# A nanobody against kinesin light chain

The target is kinesin light chain from Pleosporales, possibly a single domain of it: MALYSNGQYKAAEKLDVEVMKARKRVLGDEHPNTLFSMNNLASTYSSQGLWGKAKELQVQVMEARKRVLSDEHPYTLISMNNLAFTLQSQARHEEALALMVHSTQS

The starting binder is a nanobody, numbered sequentially along its chain like the target: QVQLVESGGGLVQAGGSLKVSCAASGRTSSIFLYAWFRQAPGKEREFVSGIYWGGLTFYADSVKGRFTISRDNTKNTVSLQMDSLKPEDTAVYYCAAARAPYGGYDDEDGYDYWGQGTQVTVSS

Folding the sequences together gives this model.
Amino acid sequence: MALYSNGQYKAAEKLDVEVMKARKRVLGDEHPNTLFSMNNLASTYSSQGLWGKAKELQVQVMEARKRVLSDEHPYTLISMNNLAFTLQSQARHEEALALMVHSTQS
Amino acid sequence: QVQLVESGGGLVQAGGSLKVSCAASGRTSSIFLYAWFRQAPGKEREFVSGIYWGGLTFYADSVKGRFTISRDNTKNTVSLQMDSLKPEDTAVYYCAAARAPYGGYDDEDGYDYWGQGTQVTVSS
């Protein structure tokens, strides 16, 4: 939270990457805490306007939650909302590029 | 650069109803998640309810079935309708907002902006 000031996105990104890597190593790729770390990294990318990177992580989290929990589990629904918000945010900044990024899902 | 202002708190008898509201101003188009938290005297602040940009809602177990959260993205407001109020619902209620989906919806550390709080007092 405190690392989201204008000049500190790079520090937040570095910390988020380190947390994600440690959790992947200790807990596994699909562990709930690993997925939360991936979501946090996606949020950091989104704050930098790096919508493509945010989307890549959010798709991975959403698909892992579908496999582990179910399509209707609250955390899976949150992941769908996260991805939808990223796509909507990208569309605000871009004409059609968001549709090209979406094609990997449809 | 979002400011949150709560209103609608007050004194109400047990079994009664009250609606608290939160007006958001500034760069509100970036707000992904609104939530209500509350803090009773001598207790830690706790999650009450949250609502995502897409309309998905969540509630703490202690308020499920009694409280209803809603948001109006056109007016940039979020409201919490509180029915069947109990003395243990007495607390300062805080509106919170997050720009990006960071952490869990019930984790106060994931919220970027906070209001000043509004007091809700439920008498027996």

All structures and binding effects here are model predictions, and experiments might show otherwise.

## 1. L56Y

The starting design, the running best for now, has no reliable pose on the target, so its CDR2 residue L56 has no assignable contacts. Per the model, L56Y probably impairs recognition of the target. The larger, aromatic side chain leaves the placement uncertain, and the edit is dropped.

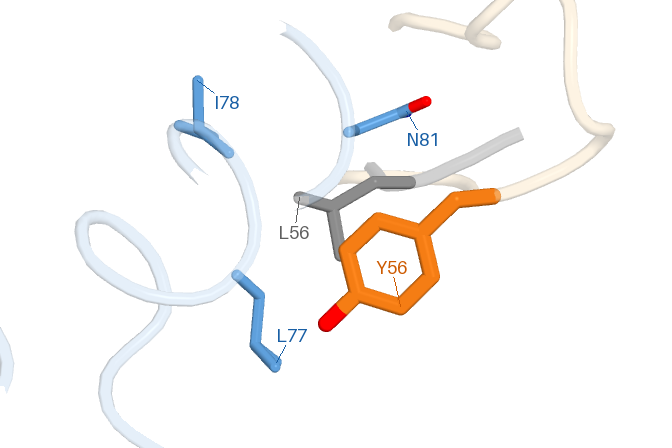
L56Y near target L77, I78 and N81, with the old side chain gray, the new one orange and target residues blue. Each close-up shows one of several predicted models, with close polar atoms joined by dashes; the text follows the consensus of the predictions, so the two can differ.

## 2. L56S

L56S puts a small, polar residue at the same site. The thing to know is that it weakens the predicted interaction. No dependable pose emerges to explain why, and leucine stays.

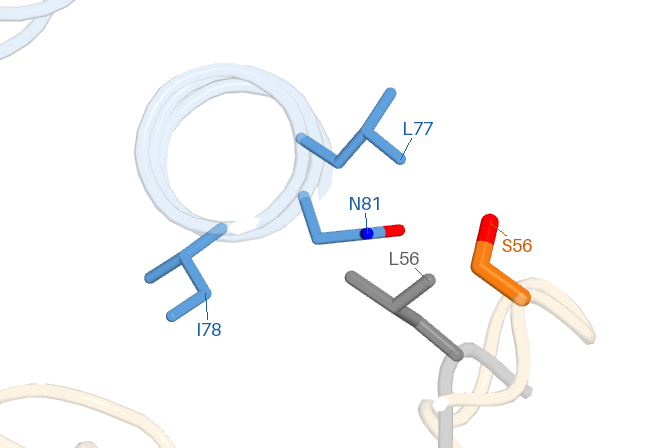
L56S near target L77, I78 and N81.

## 3. Y102R

Y102R trades a CDR3 aromatic residue, whose partners are undefined, for a positively charged one. The computed verdict is neutral. Neither design is placed with confidence, so the tie says little about the position, and tyrosine is retained.

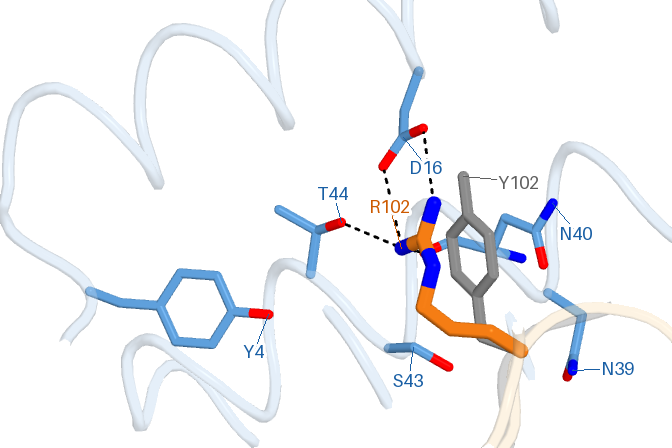
Y102R with target Y4, D16, N40 and S43 among its neighbors.

## 4. Y52F

Y52F removes the hydroxyl from a CDR2 tyrosine with no established contacts. The model suggests poorer recognition. The hydroxyl may be useful, but the pose is too uncertain to identify a partner, and the edit is discarded.

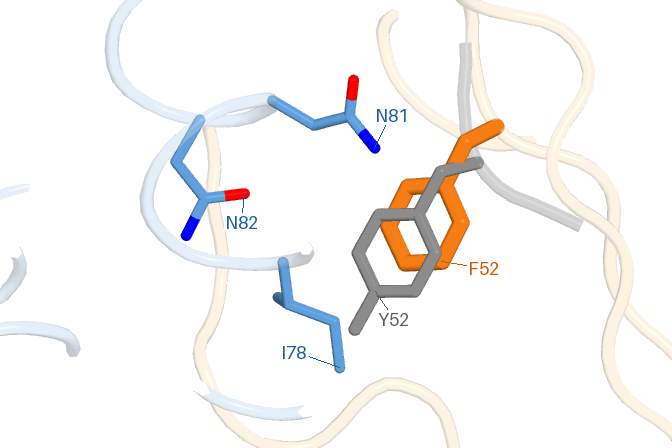
Y52F near target I78, N81 and N82.

## 5. G55Y

G55Y adds a ring at a CDR2 glycine, also without known contacts. Its predicted effect is a weaker interaction. The variant finds no settled pose and is set aside.

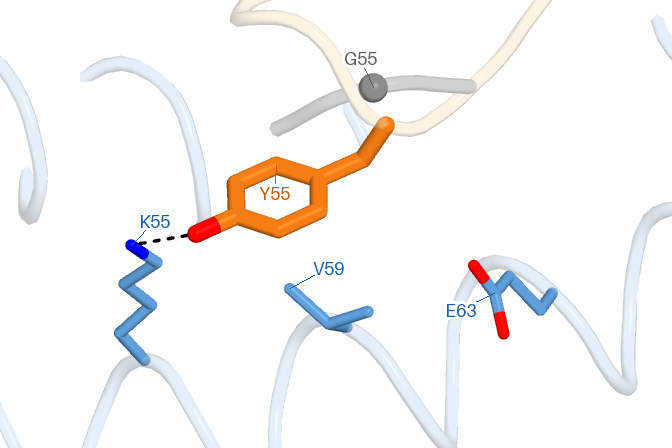
G55Y near target K55, V59 and E63, with the old binder laid onto the new pose.

## 6. G55R

G55R tries a long, charged side chain at that glycine. The predicted verdict is a loss, again without a trustworthy pose. Since two different side chains both fare worse, the loop may need the backbone freedom of glycine, which stays.

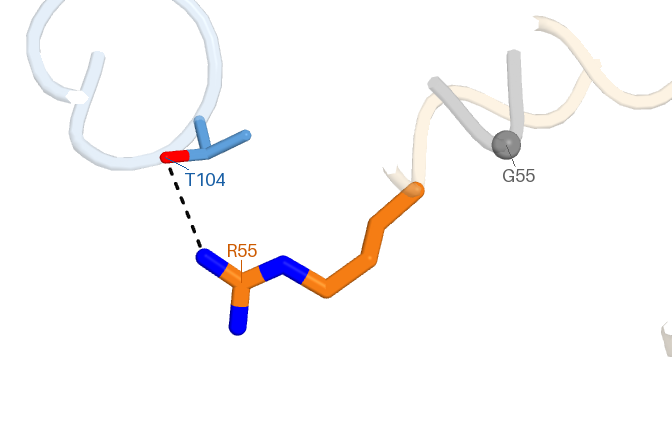
G55R near target T104.

## 7. P101H

P101H replaces a CDR3 proline that has no defined partner. According to the model, it probably impairs recognition. Proline restricts the backbone and may help shape the loop, though the uncertain pose cannot confirm this. The running best is unchanged.

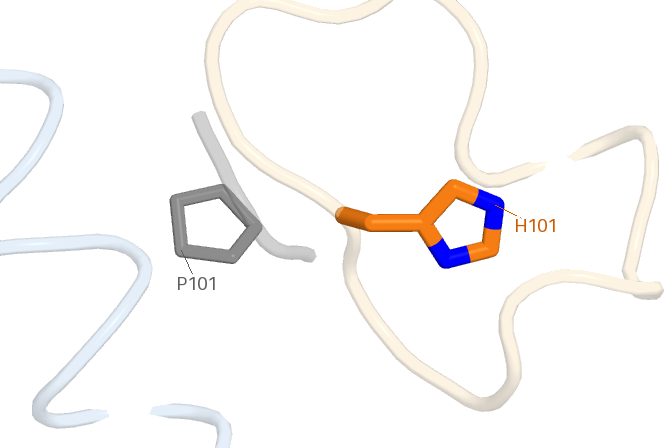
P101H, with the old binder laid onto the new pose and no target residue close enough to draw.

## 8. L56T/R99D

L56T/R99D shortens the CDR2 leucine and reverses a charge in CDR3, at sites with no assigned contacts. Together the edits are expected to weaken the interaction. The placement remains unresolved and their effects cannot be separated, so both are dropped.

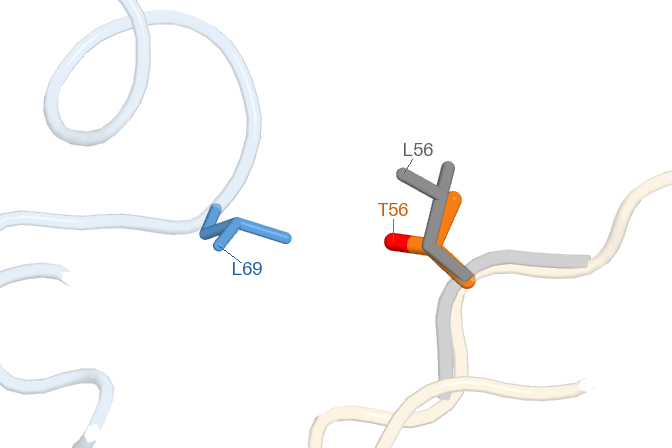
L56T near target L69, with the old binder laid onto the new pose.

## 9. W53H

W53H puts a smaller, more polar ring in place of a CDR2 tryptophan whose contacts are unknown. The modelled verdict is a loss. Reduced packing surface is a possible cause, but there is no firm pose to check it against. Tryptophan is kept.

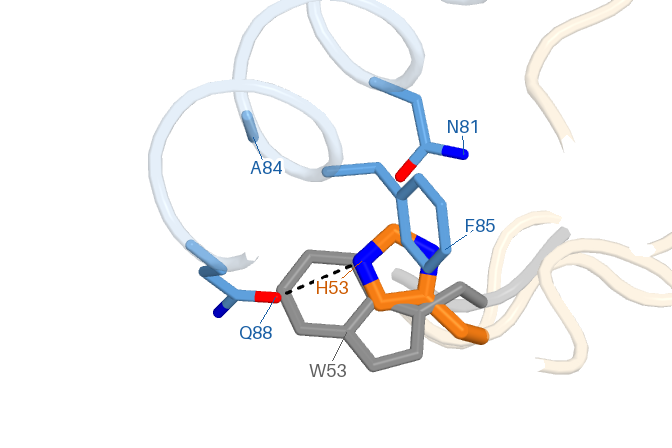
W53H near target N81, A84, F85 and Q88.

## 10. F32D

F32D exchanges a CDR1 phenylalanine, likewise without assigned contacts, for a short acidic residue. Per the model, it probably enhances recognition by a large margin, and the binder now adopts a confident pose.

D32 hydrogen-bonds to target N81 and packs against target F85. A carboxylate can accept a hydrogen bond from an asparagine amide, which phenylalanine cannot offer, and the smaller side chain may also let the binder settle closer to the helix. This variant becomes the running best.

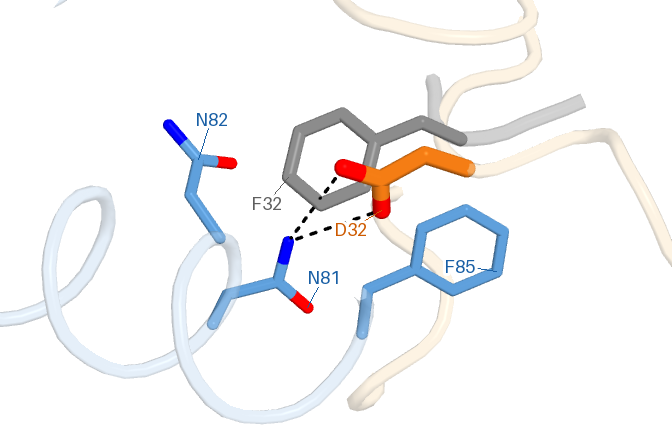
F32D beside target N81, N82 and F85.

## 11. G104Y

G104Y adds a ring in CDR3, where the glycine only grazes target F36. The edit leaves the predicted interaction about where it was. Y104 does pack against F36, so an added contact need not bring a benefit, perhaps because fitting the ring into the loop has an offsetting cost. Glycine stays.

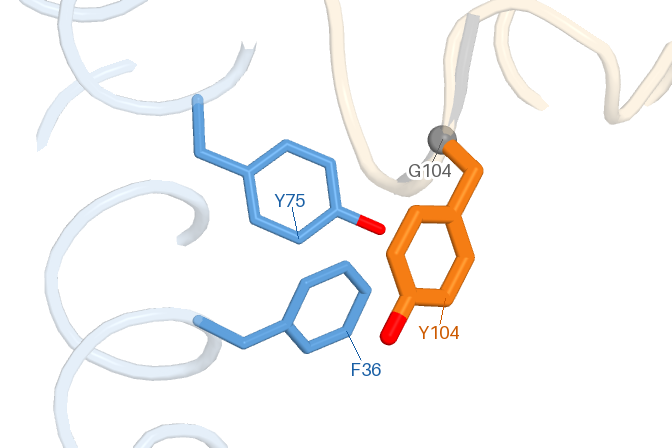
G104Y beside target F36 and Y75.

## 12. F58W

F58W enlarges a CDR2 ring that rests on target P74 and I78. The computed verdict is a large loss, and the pose is no longer reliable. This nonpolar patch appears to suit a phenyl ring and may lack room for the larger indole. The edit is rejected.

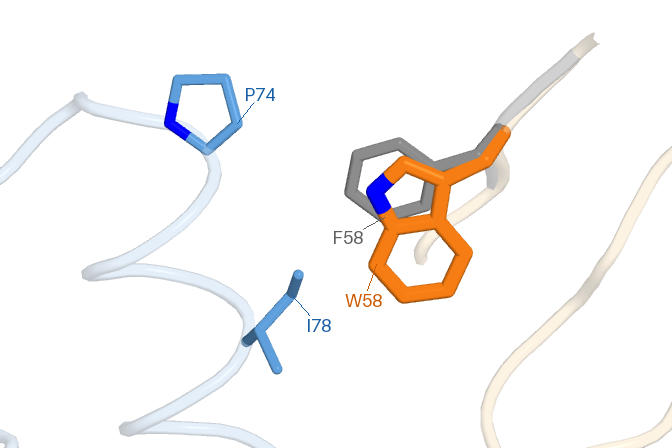
F58W near target P74 and I78, with the variant laid onto the earlier design's pose.

## 13. G104N

G104N places a small amide at the glycine that skims target F36. The model indicates that recognition is probably left intact. N104 makes similarly faint contact, and the two neutral results suggest a tolerant site at the edge of the interface. The edit is not carried forward.

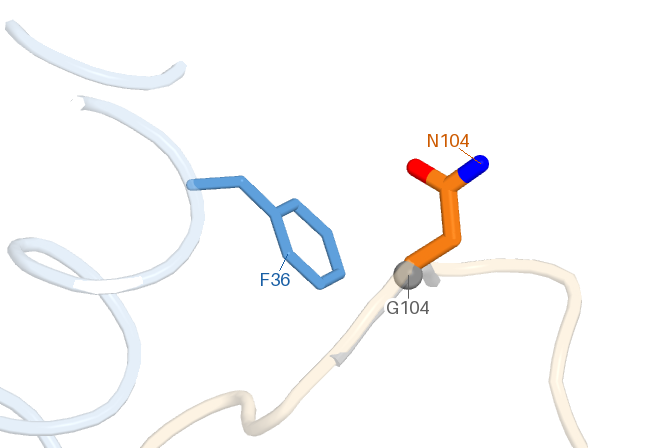
G104N beside target F36.

## 14. Y102S

In the running best, binder Y102 packs against target Y4, D16 and N40 and hydrogen-bonds to D16. Y102S greatly weakens the predicted interaction, and the confident pose disappears.

Serine keeps a hydroxyl but presumably lacks the reach and surface to span these residues. The earlier tie with arginine came in a design without a settled pose, so it does not show that arginine could serve here. Tyrosine is retained.

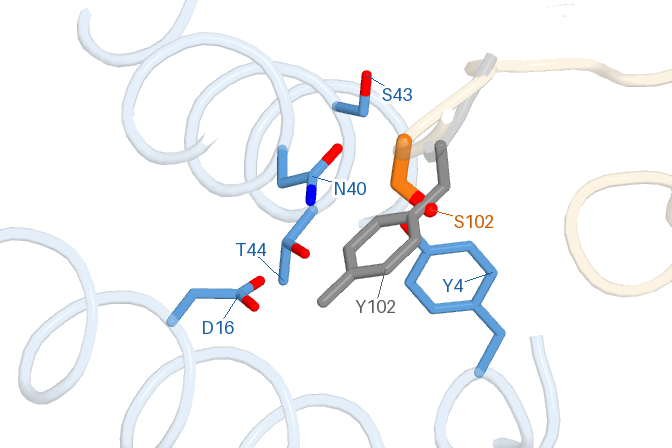
Y102S near target Y4, D16 and N40, with the variant laid onto the earlier design's pose.

## 15. G54L/A100Y

G54L/A100Y enlarges two small residues. G54 in CDR2 makes a backbone hydrogen bond to target N81, and A100 in CDR3 packs against target S43. The predicted verdict is a gain.

L54 preserves the backbone bond and adds packing on target N81 and A84. Y100 lies against target S43, S46, S47, F85 and S89, with hydrogen bonds to W51 and S89. Binder W53 also gains a backbone hydrogen bond to N81. Both new side chains seem to fill unused space, with tyrosine suiting a site that mixes polar and aromatic groups. Neither edit can be credited alone, and both join the running best.

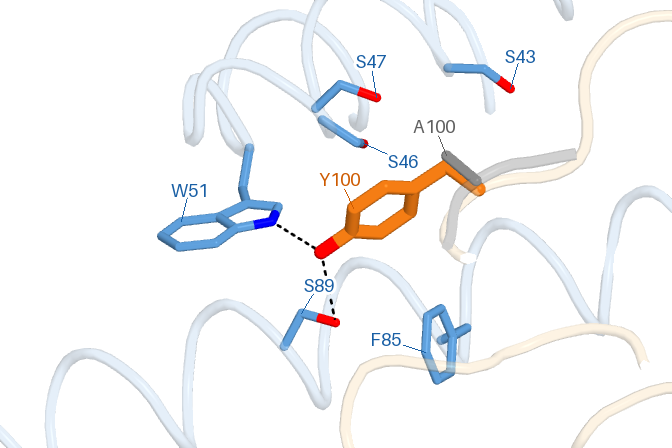
A100Y among target S43, S46, S47, W51, F85 and S89.

## 16. F58Y

F58Y adds a hydroxyl to the ring that sits on target P74 and I78. Per the model, it probably impairs recognition. Y58 keeps the I78 contact but loses P74. Taken with the tryptophan result, this suggests a snug, nonpolar site that disfavors extra bulk or polarity, and phenylalanine stays.

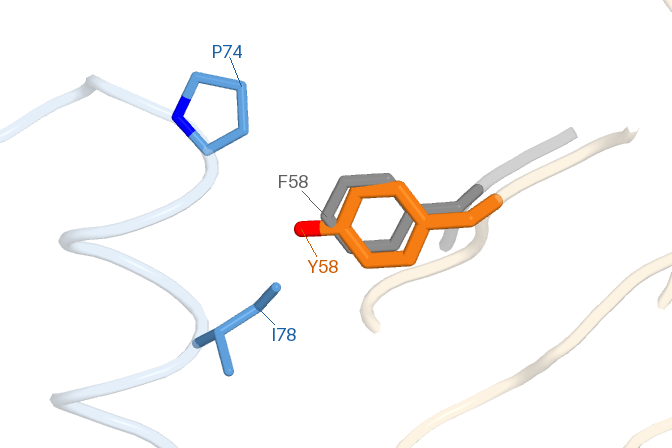
F58Y beside target P74 and I78.

## 17. R99L/P101S

R99L/P101S changes two CDR3 residues: R99 hydrogen-bonds to target Y9, and the backbone of P101 bonds to target S43. The pair is predicted to weaken the interaction.

L99 gives up the Y9 bond and only brushes target F85, while S101 keeps the S43 bond and adds one to target N82. Losing arginine's bond or proline's rigidity could outweigh that addition. Either reading fits the earlier losses involving these positions, and neither edit is kept.

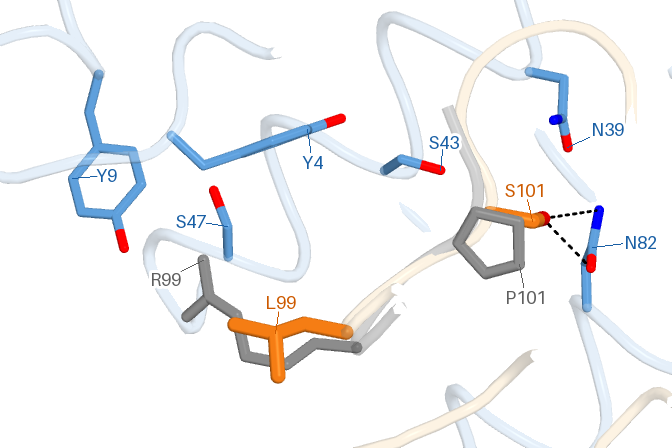
R99L/P101S with target Y9, S43 and N82 among the surrounding residues.

## 18. S30P

S30P alters a CDR1 serine that makes only slight contact with target F85. The modelled verdict is a gain.

P30 packs against target F85 and R92. Meanwhile, binder S29 loses its backbone hydrogen bond and packing with R92, and L54 loses contact with target A84. Proline's nonpolar ring and its stiffening of the loop plausibly more than repay these losses. The edit is kept.

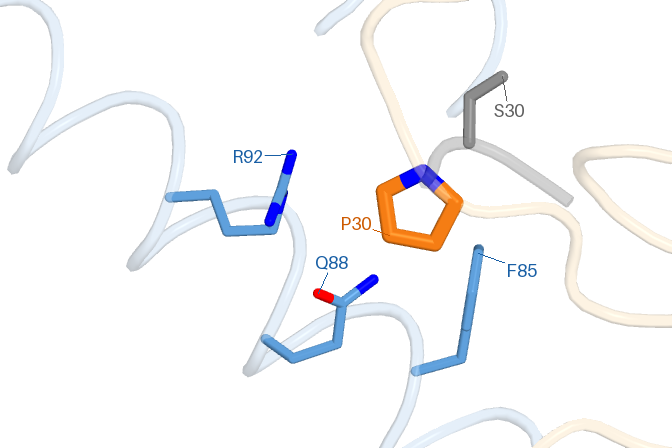
S30P beside target F85, Q88 and R92.

## What the target wants from a binder

The best design overall carries S30P/F32D/G54L/A100Y, has a confident modelled interface, and is predicted to bind far better than the start: QVQLVESGGGLVQAGGSLKVSCAASGRTSPIDLYAWFRQAPGKEREFVSGIYWLGLTFYADSVKGRFTISRDNTKNTVSLQMDSLKPEDTAVYYCAAARYPYGGYDDEDGYDYWGQGTQVTVSS

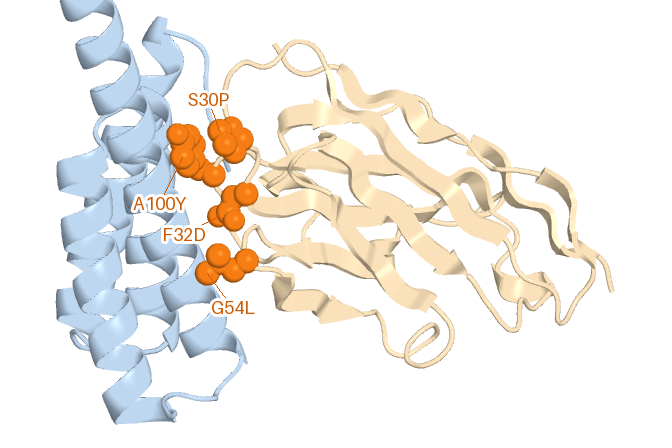
The final complex, with the target pale blue, the binder pale orange and the side chains that differ from the start as orange spheres.

The predictions favor a binder that gathers hydrogen bonds around target N81 and packs around target F85. In CDR1, that means a short acceptor, D32, for N81 and a compact ring, P30, against F85 and R92. In CDR2, the backbones of W53 and L54 also bond to N81, while the W53 ring covers target F85 and Q88.

The nonpolar patch of target P74, L77 and I78 favors hydrophobic partners. Binder F58 covers P74 and I78, L56 covers L77 and I78, and Y52 and Y105 add packing on I78.

In CDR3, the predictions favor tyrosines that both pack and hydrogen-bond. Y100, introduced together with L54, lies along target S43, S46, S47 and F85 and bonds to W51. Y102 packs on target M1, D16 and N40 and bonds to D16. The backbones of P101 and G103 secure the loop at target S43 and N40, respectively, while position 104 tolerates the changes tried without benefit.

The predictions argue most clearly against returning to phenylalanine at binder position 32, enlarging F58, shrinking Y102 to serine, or replacing R99 and P101 together. They also favor keeping Y52, W53, G55 and L56, though that evidence comes from designs without a reliable pose.